The target, the head-tail adaptor of bacteriophage SPP1: MLVQLLFSIFIKIIKTKQIMAKKTFKDTDGTSFQDVVITTSVANLTKIFGEPDNNNTGEDKVNFVWDMETDEGNVFTIYDWKVGRPLDLDEPVEWHIGARSRSIASDASYEILRELGNLFD

The starting binder, a nanobody: QVQLVESGGGLVQAGGSLRLSCAASRSGVSLILMGWYRQAPGKQRELVADITSSGRTNYADSVKGRFTIARDNAKNTAYLQMNSLKPEDTAVYYCNARRKSPPYSRLWGQGTQVTVSS

A model of the two together, with the target as the first chain:
């Protein structure tokens, strides 16, 4: 009984911490677009991952950038591309996933989509 | 290869001032954001201030009214004027910048120690 309860609590703790992308301060140099995109709003990504680099002027080819890592510690970026105007925080945007490989970008998209699904529970 | 060169840290008494500088090692690099994060022992790295190439600034609540960020786009240099320093401002201050061209990678400086004694 007690061992089974402790095991259940331990599994819960592991599940809540295991598969989760997070913001990183690791170097993201060498990443590039890997043909992986996610559609959501700035507001949703901010709720999940916190504040991005905010360059929301429409003057550059990117308005927002998150520097991220997968739960395995592999770096990736989330950024908008060539929108040409400032973004409303609630509008849907097609986000580019930058990474050092397609495999990392695919892992990242899975982790992002799971967090988005959890947000709307 | 582009590096950020930081200067201006050191030891200062509470109430004092310091001015941090951060310059890109090459003049031909275009940067969209420049700024500082800081990290005290045992704490997470946190944003202090940043500034866009158009001059729009953002400050952490803990430094508003005391710190001022500015940049010189021609020199690819940012400056952080830190006034009314408090012991809780003690940290390693990391300059950072966002490259303007794909892949929009972030550059980090090596950090400069700021120590505020009471």
């Amino acid at each position: 009984m007690l061992v089974q309860l402790l095991f259940s609590i331990f599994i819960k703790i592991i599940k809540t911490k295991q598969i989760m992308a997070k913001k990183t301060f690791k170097d993201t140099d060498g990443t590039s677009f890997q043909d992986v995109v996610i559609t959501t709003s700035v507001a949703n990504l901010t709720k999940i991952f916190g504040e991005p680099d905010n360059n929301n002027t429409g003057e550059d080819k990117v308005n927002f950038v998150w520097d991220m890592e997968t739960d395995e510690g592999n770096v990736f970026t989330i950024y908008d591309w060539k929108v040409g105007r400032p973004l409303d925080l609630d509008e849907p945007v097609e986000w580019h996933i930058g990474a050092r490989s397609r495999s990392i970008a695919s892992d990242a998209s899975y982790e992002i989509l799971r967090e988005l699904g959890n947000l709307f529970d | 290869q582009v590096q950020l060169v930081e200067s201006g840290g050191g030891l200062v008494q509470a109430g004092g001032s310091l001015r941090l500088s951060c310059a890109a090692s090459r003049s031909g690099v275009s940067l969209i954001l420049m700024g500082w994060y800081r990290q005290a022992p045992g704490k997470q790295r946190e944003l202090v201030a940043d500034i866009t190439s158009s001059g729009r600034t953002n400050y952490a609540d803990s430094v508003k009214g005391r710190f001022t960020i500015a940049r010189d786009n021609a020199k690819n240099t940012a400056y952080l004027q830190m006034n009314s320093l408090k012991p809780e401002d003690t940290a390693v201050y990391y300059c950072n910048a966002r490259r303007k061209s794909p892949p929009y990678s972030r550059l980090w400086g090596q950090g400069t120690q700021v120590t505020v004694s009471s």

Residues are numbered sequentially along each chain, with no antibody numbering scheme. The structures are models, so every effect on binding here is a prediction rather than a measurement.

The site combines loops rich in aspartate and asparagine with strand residues V65, D67, T77 and Y79. From the binder's CDR3, R98 and R106 form salt bridges with target D53 and D67, K100 pairs with target D60, and Y104 rests against target V62 and W81. Binder framework residues Y37, R45 and W108 gather around target F25.

## Step 1: positions 33, 102, 103 and 106

The thing to know about L to I at position 33, P to T at 102, P to V at 103 and R to H at 106 is that together they greatly weaken the predicted interaction. No reliable pose emerges. Histidine is shorter than arginine and mostly neutral, so the salt bridges to target D53 and D67 probably suffer, though losing the prolines could also loosen CDR3.

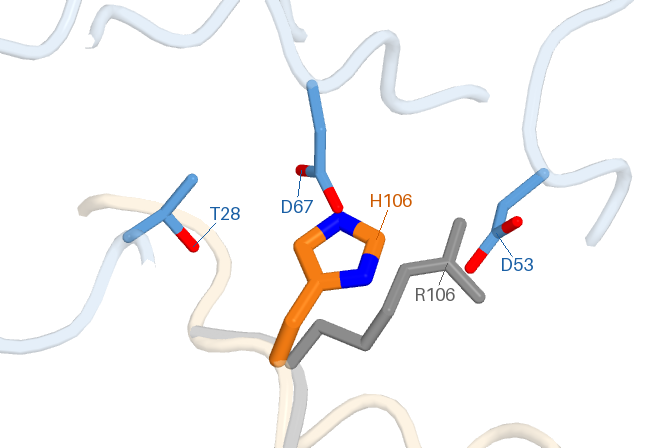
R to H at position 106, overlaid on the earlier pose near target T28, D53 and D67, with the old side chain gray, the new one orange and target residues blue. Dashes in these pictures mark polar contacts in a single prediction; the description keeps to bonds found in a majority of the models.

## Step 2: position 105

Predicted affinity following S to R at position 105 turns out about unchanged. Serine hydrogen-bonds to target D29, whereas arginine lies against D29 and forms a salt bridge with target D27. Binder R56 meanwhile loses its backbone hydrogen bond to target N54, so gains and losses may cancel. The serine stays.

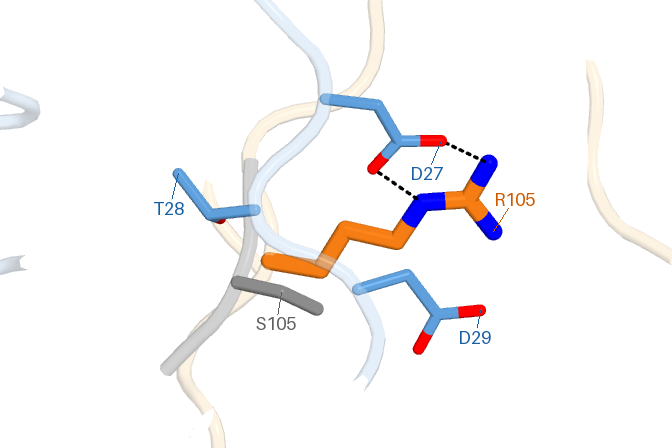
S to R at position 105, beside target D27, T28 and D29.

## Step 3: positions 54, 56, 100 and 104

With S to N at position 54, R to G at 56, K to S at 100 and Y to D at 104, the binder likely ranks far below the working design. Its placement is uncertain. The substitutions remove side chains that bond to target N54 and D60, and put a charge where a ring met target V62 and W81. Any of these could be responsible.

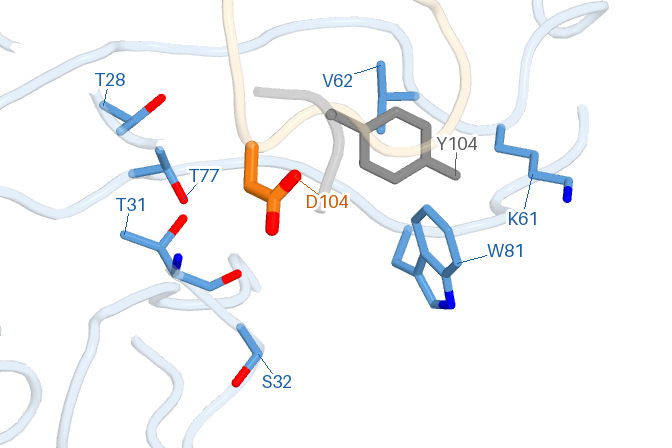
Y to D at position 104, with target residues including K61, V62 and W81.

## Step 4: position 98

The modeled grip of the variant with R to S at position 98 loosens sharply, leaving no convincing pose. Arginine bridges target D53 and D67 while packing against V65. Serine has neither the charge nor the reach, and since it is the only substitution, the loss traces to this position.

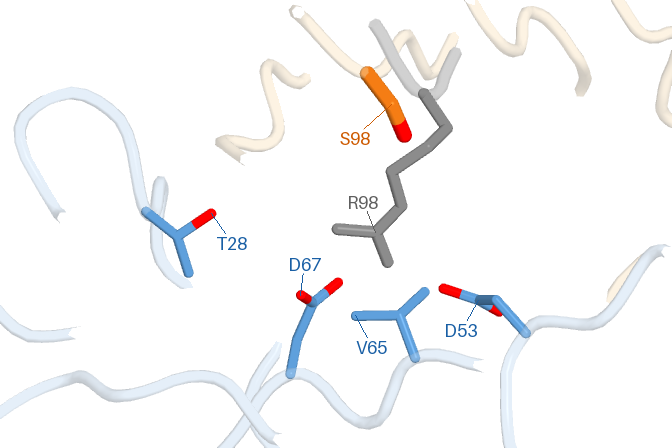
R to S at position 98, facing target D53, V65 and D67.

## Step 5: positions 56 and 106

The thing to know about R to A at position 56 with R to W at 106 is that predicted binding becomes much weaker. The model cannot settle on a pose. Alanine cannot supply the side-chain hydrogen bonds to target N54, and tryptophan offers bulk but no charge to target D53 and D67.

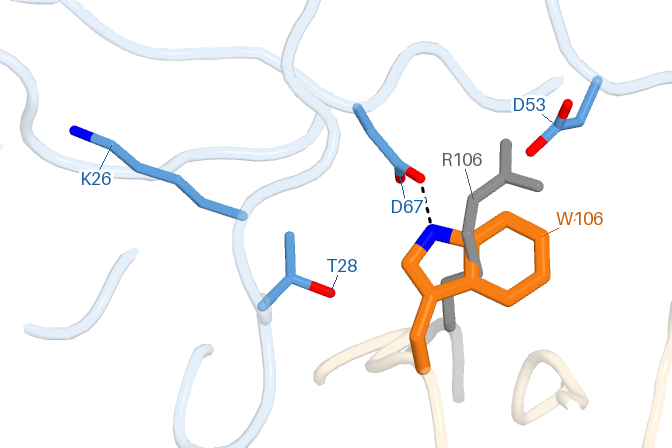
R to W at position 106, near target K26, T28, D53 and D67.

## Step 6: positions 33, 56, 104 and 106

Computed affinity following L to I at position 33, R to F at 56, Y to G at 104 and R to W at 106 turns out far lower. There is no dependable structure to inspect. Both arginines lose their charge and glycine strips away the ring against target V62 and W81, so the blame cannot be narrowed.

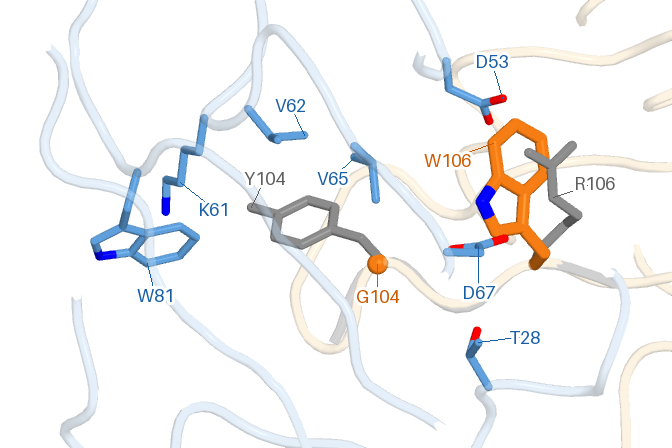
R to W at position 106 and Y to G at 104, overlaid on the earlier pose near target D53, V62, D67 and W81.

## Step 7: positions 98 and 106

With R to F at position 98 and R to G at 106, the binder likely falls well below the working design, without a credible pose. Phenylalanine might suit target V65, but target D53 and D67 lose both their arginine partners.

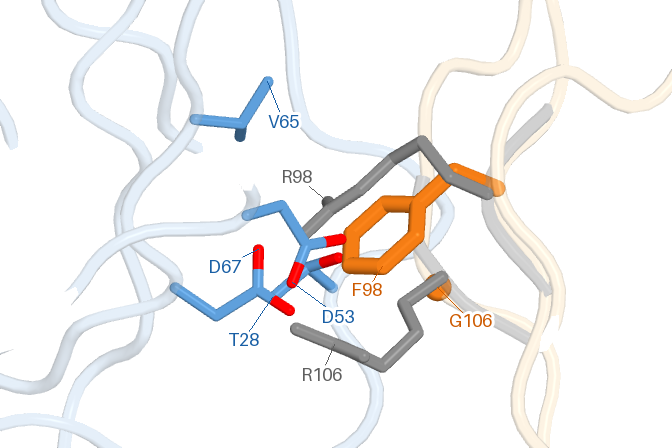
R to F at position 98 and R to G at 106, overlaid on the earlier pose near target D53, V65 and D67.

## Step 8: positions 105 and 106

The predicted grip of the variant with S to T at position 105 and R to L at 106 loosens greatly. Its pose is unresolved. Threonine retains a hydroxyl that could serve target D29, making leucine, which cannot pair with target D53 or D67, the likelier cause.

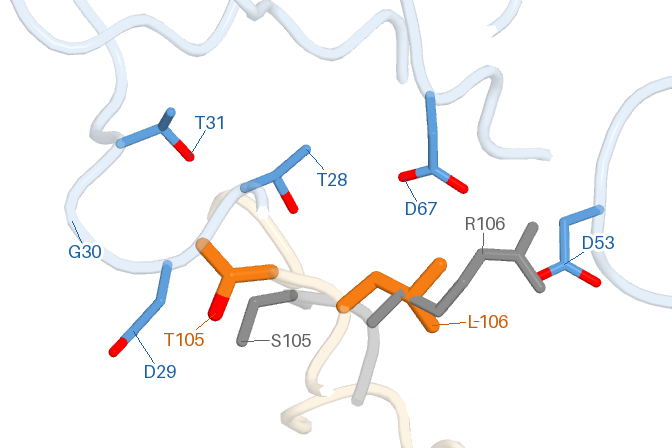
S to T at position 105 and R to L at 106, with target D29, D53 and D67.

## Step 9: position 104

The thing to know about Y to W at position 104 is that it strengthens the predicted interaction. Tryptophan keeps the contacts with target V62 and W81 and also reaches Y79, so the larger ring seems to cover this hydrophobic patch better. Binder L33 also gains contact with target N55. This becomes the working design.

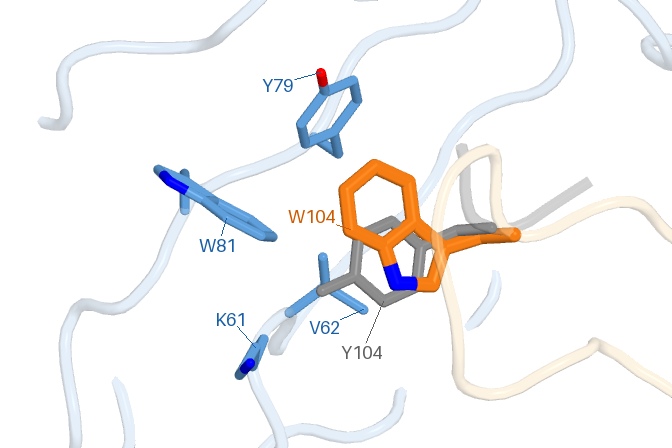
Y to W at position 104, against target V62, Y79 and W81.

## Step 10: positions 33, 52, 53 and 103

Expected affinity following L to D at position 33, T to D at 52, S to V at 53 and P to D at 103 turns out much lower. No trustworthy pose remains. Binder L33 sits against target D53 and N55, where an aspartate would plausibly be repelled. The other replaced residues only graze the target, though their added acids may matter too.

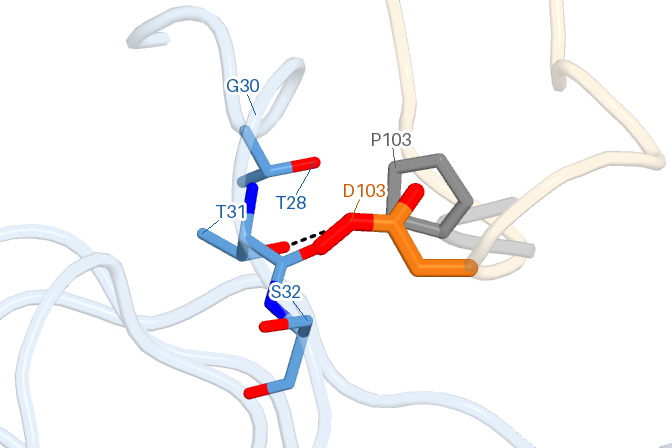
P to D at position 103, near target T28, G30, T31 and S32.

## Step 11: positions 100 and 106

With K to R at position 100 and R to Y at 106, the binder likely ranks far behind the working design. The model offers no firm placement. Position 100 keeps a positive charge for target D60, so suspicion falls on tyrosine, which cannot form salt bridges with target D53 and D67.

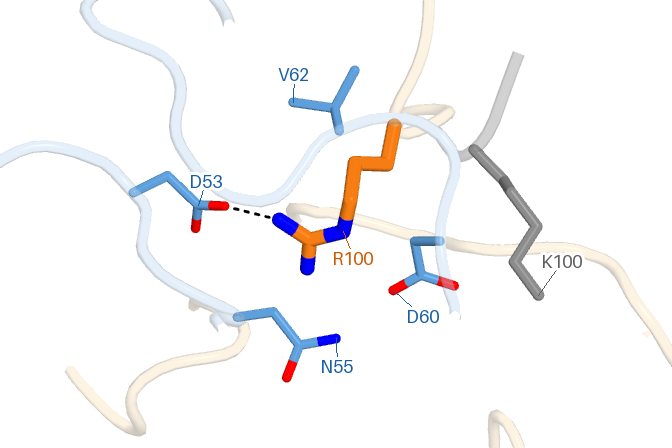
K to R at position 100, near target D53, N55, D60 and V62.

## Step 12: position 105

The modeled grip of the variant with S to G at position 105 neither tightens nor loosens appreciably. The hydrogen bond to target D29 disappears, suggesting it is dispensable. Elsewhere contacts are traded: binder I32 leaves target N55 and D60, while binder W104 meets target K61. The working design keeps serine.

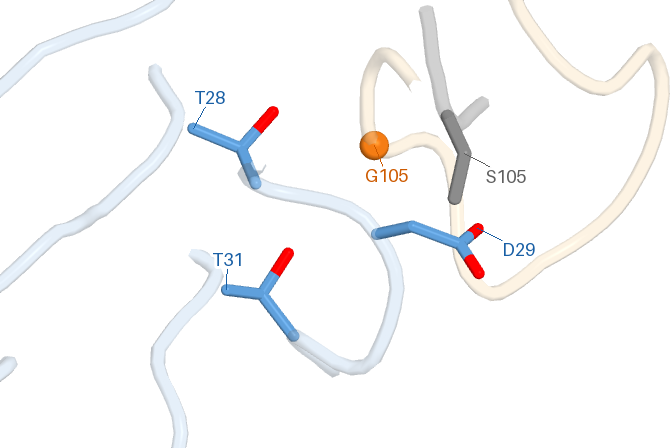
S to G at position 105, beside target T28, D29 and T31.

## Step 13: positions 103 and 106

The thing to know about P to T at position 103 with R to Q at 106 is that the predicted interaction weakens. The binder shifts, bringing threonine against target Y79 and W81. Glutamine hydrogen-bonds to the backbone of target T24 and K26, but the salt bridges from position 106 to target D53 and D67 are gone. The new contacts apparently fail to compensate.

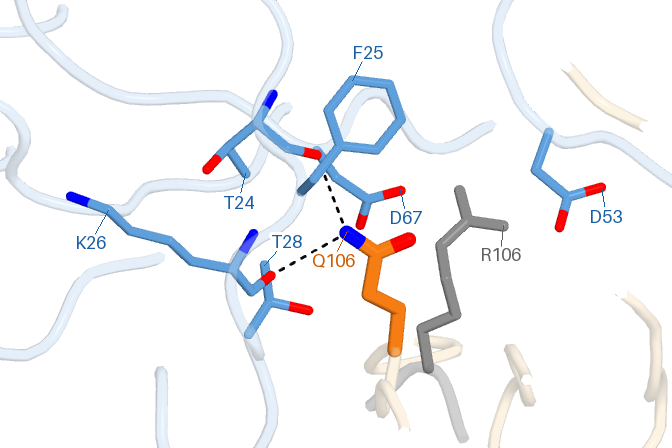
R to Q at position 106, with target T24, K26, T28, D53 and D67.

## Step 14: positions 32 and 56

Predicted affinity following I to L at position 32 and R to K at 56 turns out higher. Leucine keeps contact with target D60 but gives up N55. Lysine settles against target T57, which the arginine only brushes in the working design. These small differences do not clearly explain the gain. Both substitutions are carried forward.

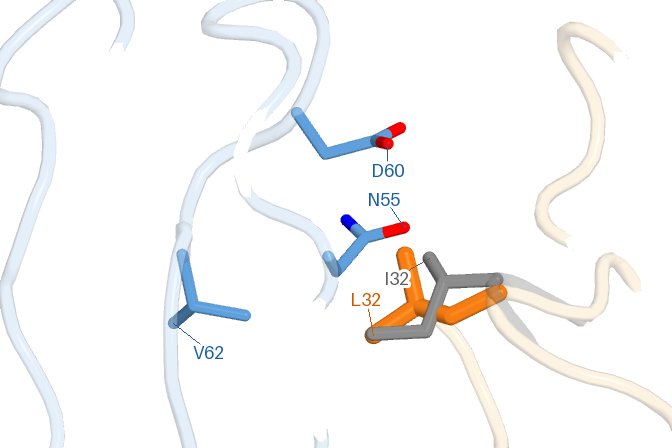
I to L at position 32, near target N55, D60 and V62.

## Step 15: positions 52, 100, 102 and 105

With T to F at position 52, K to E at 100, P to D at 102 and S to G at 105, the binder likely ranks far above the working design. The pose shifts, and phenylalanine lies against target N54 and N55, where threonine met N55 and T57. Binder K56 gains a hydrogen bond to the backbone of target N54, and binder R99 a salt bridge with target D29.

Yet glutamate swaps the salt bridge with target D60 for a nearby like charge, binder D102 makes no stable contact, and glycine gives up the hydrogen bond to target D29. The new seating may outweigh these costs, but no single substitution can take the credit. All four enter the working design.

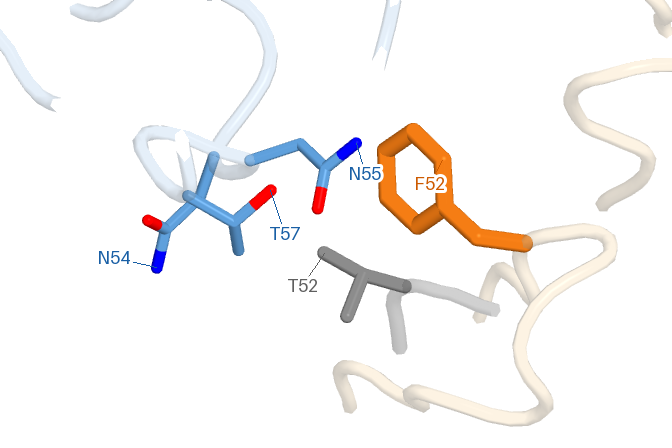
T to F at position 52, with target N54, N55 and T57.

## Step 16: positions 52 and 105

The computed grip of the variant with F to S at position 52 and G to H at 105 loosens markedly. Serine touches target N55 but not N54, while histidine gains hydrogen bonds to target T31 and packs against T28 and D29. The bonds from binder K56 to target N54 and binder R99 to target D29 both vanish. Either the missing ring or the added bulk could disturb the seating.

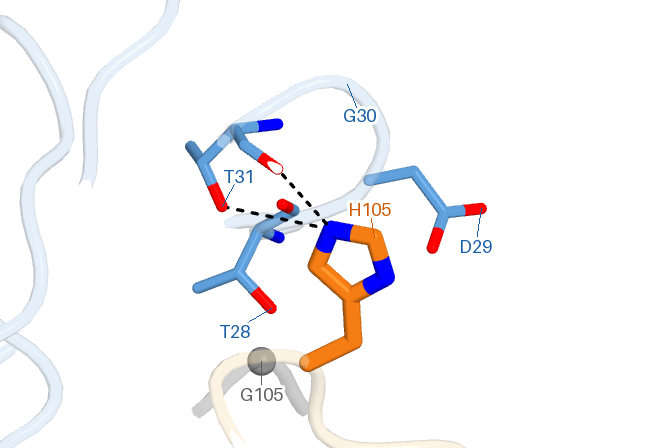
G to H at position 105, beside target T28, D29, G30 and T31.

## The resulting design

The best design overall comes from step 15 and carries the substitutions from steps 9, 14 and 15. It has a confidently modeled interface and is predicted to bind far better than the start.

Its sequence: QVQLVESGGGLVQAGGSLRLSCAASRSGVSLLLMGWYRQAPGKQRELVADIFSSGKTNYADSVKGRFTIARDNAKNTAYLQMNSLKPEDTAVYYCNARRESDPWGRLWGQGTQVTVSS

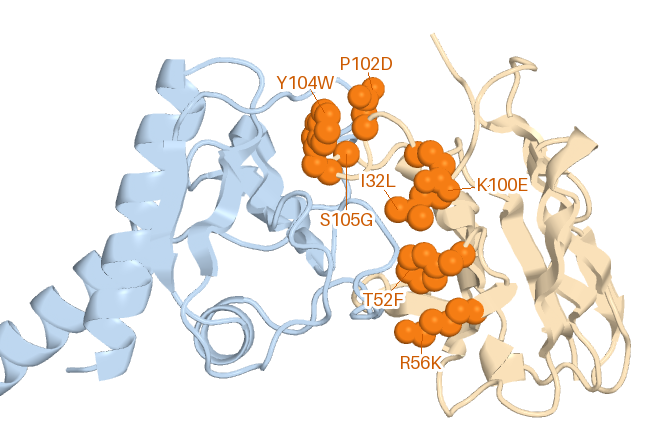
The final complex, with the target pale blue, the binder pale orange and the substituted side chains as orange spheres.

The predictions favor arginines at binder positions 98 and 106, facing target D53 and D67. Position 98 is tested alone, while every variant replacing R106 fares worse but also carries other substitutions. They also favor tryptophan at 104 against target Y79 and W81, with binder Y37, R45 and W108 still surrounding target F25, although those framework residues are never varied.

The best pose adds F52 and K56 against target N54, and R99 paired with target D29, with support only from combined substitutions. Position 105 tolerates serine, arginine or glycine in the earlier designs, and position 100 need not be positive in the final one. The main things to avoid are uncharged residues at 98 or 106 and, more tentatively, losing the ring at 104 or placing an acid at 33 beside target D53.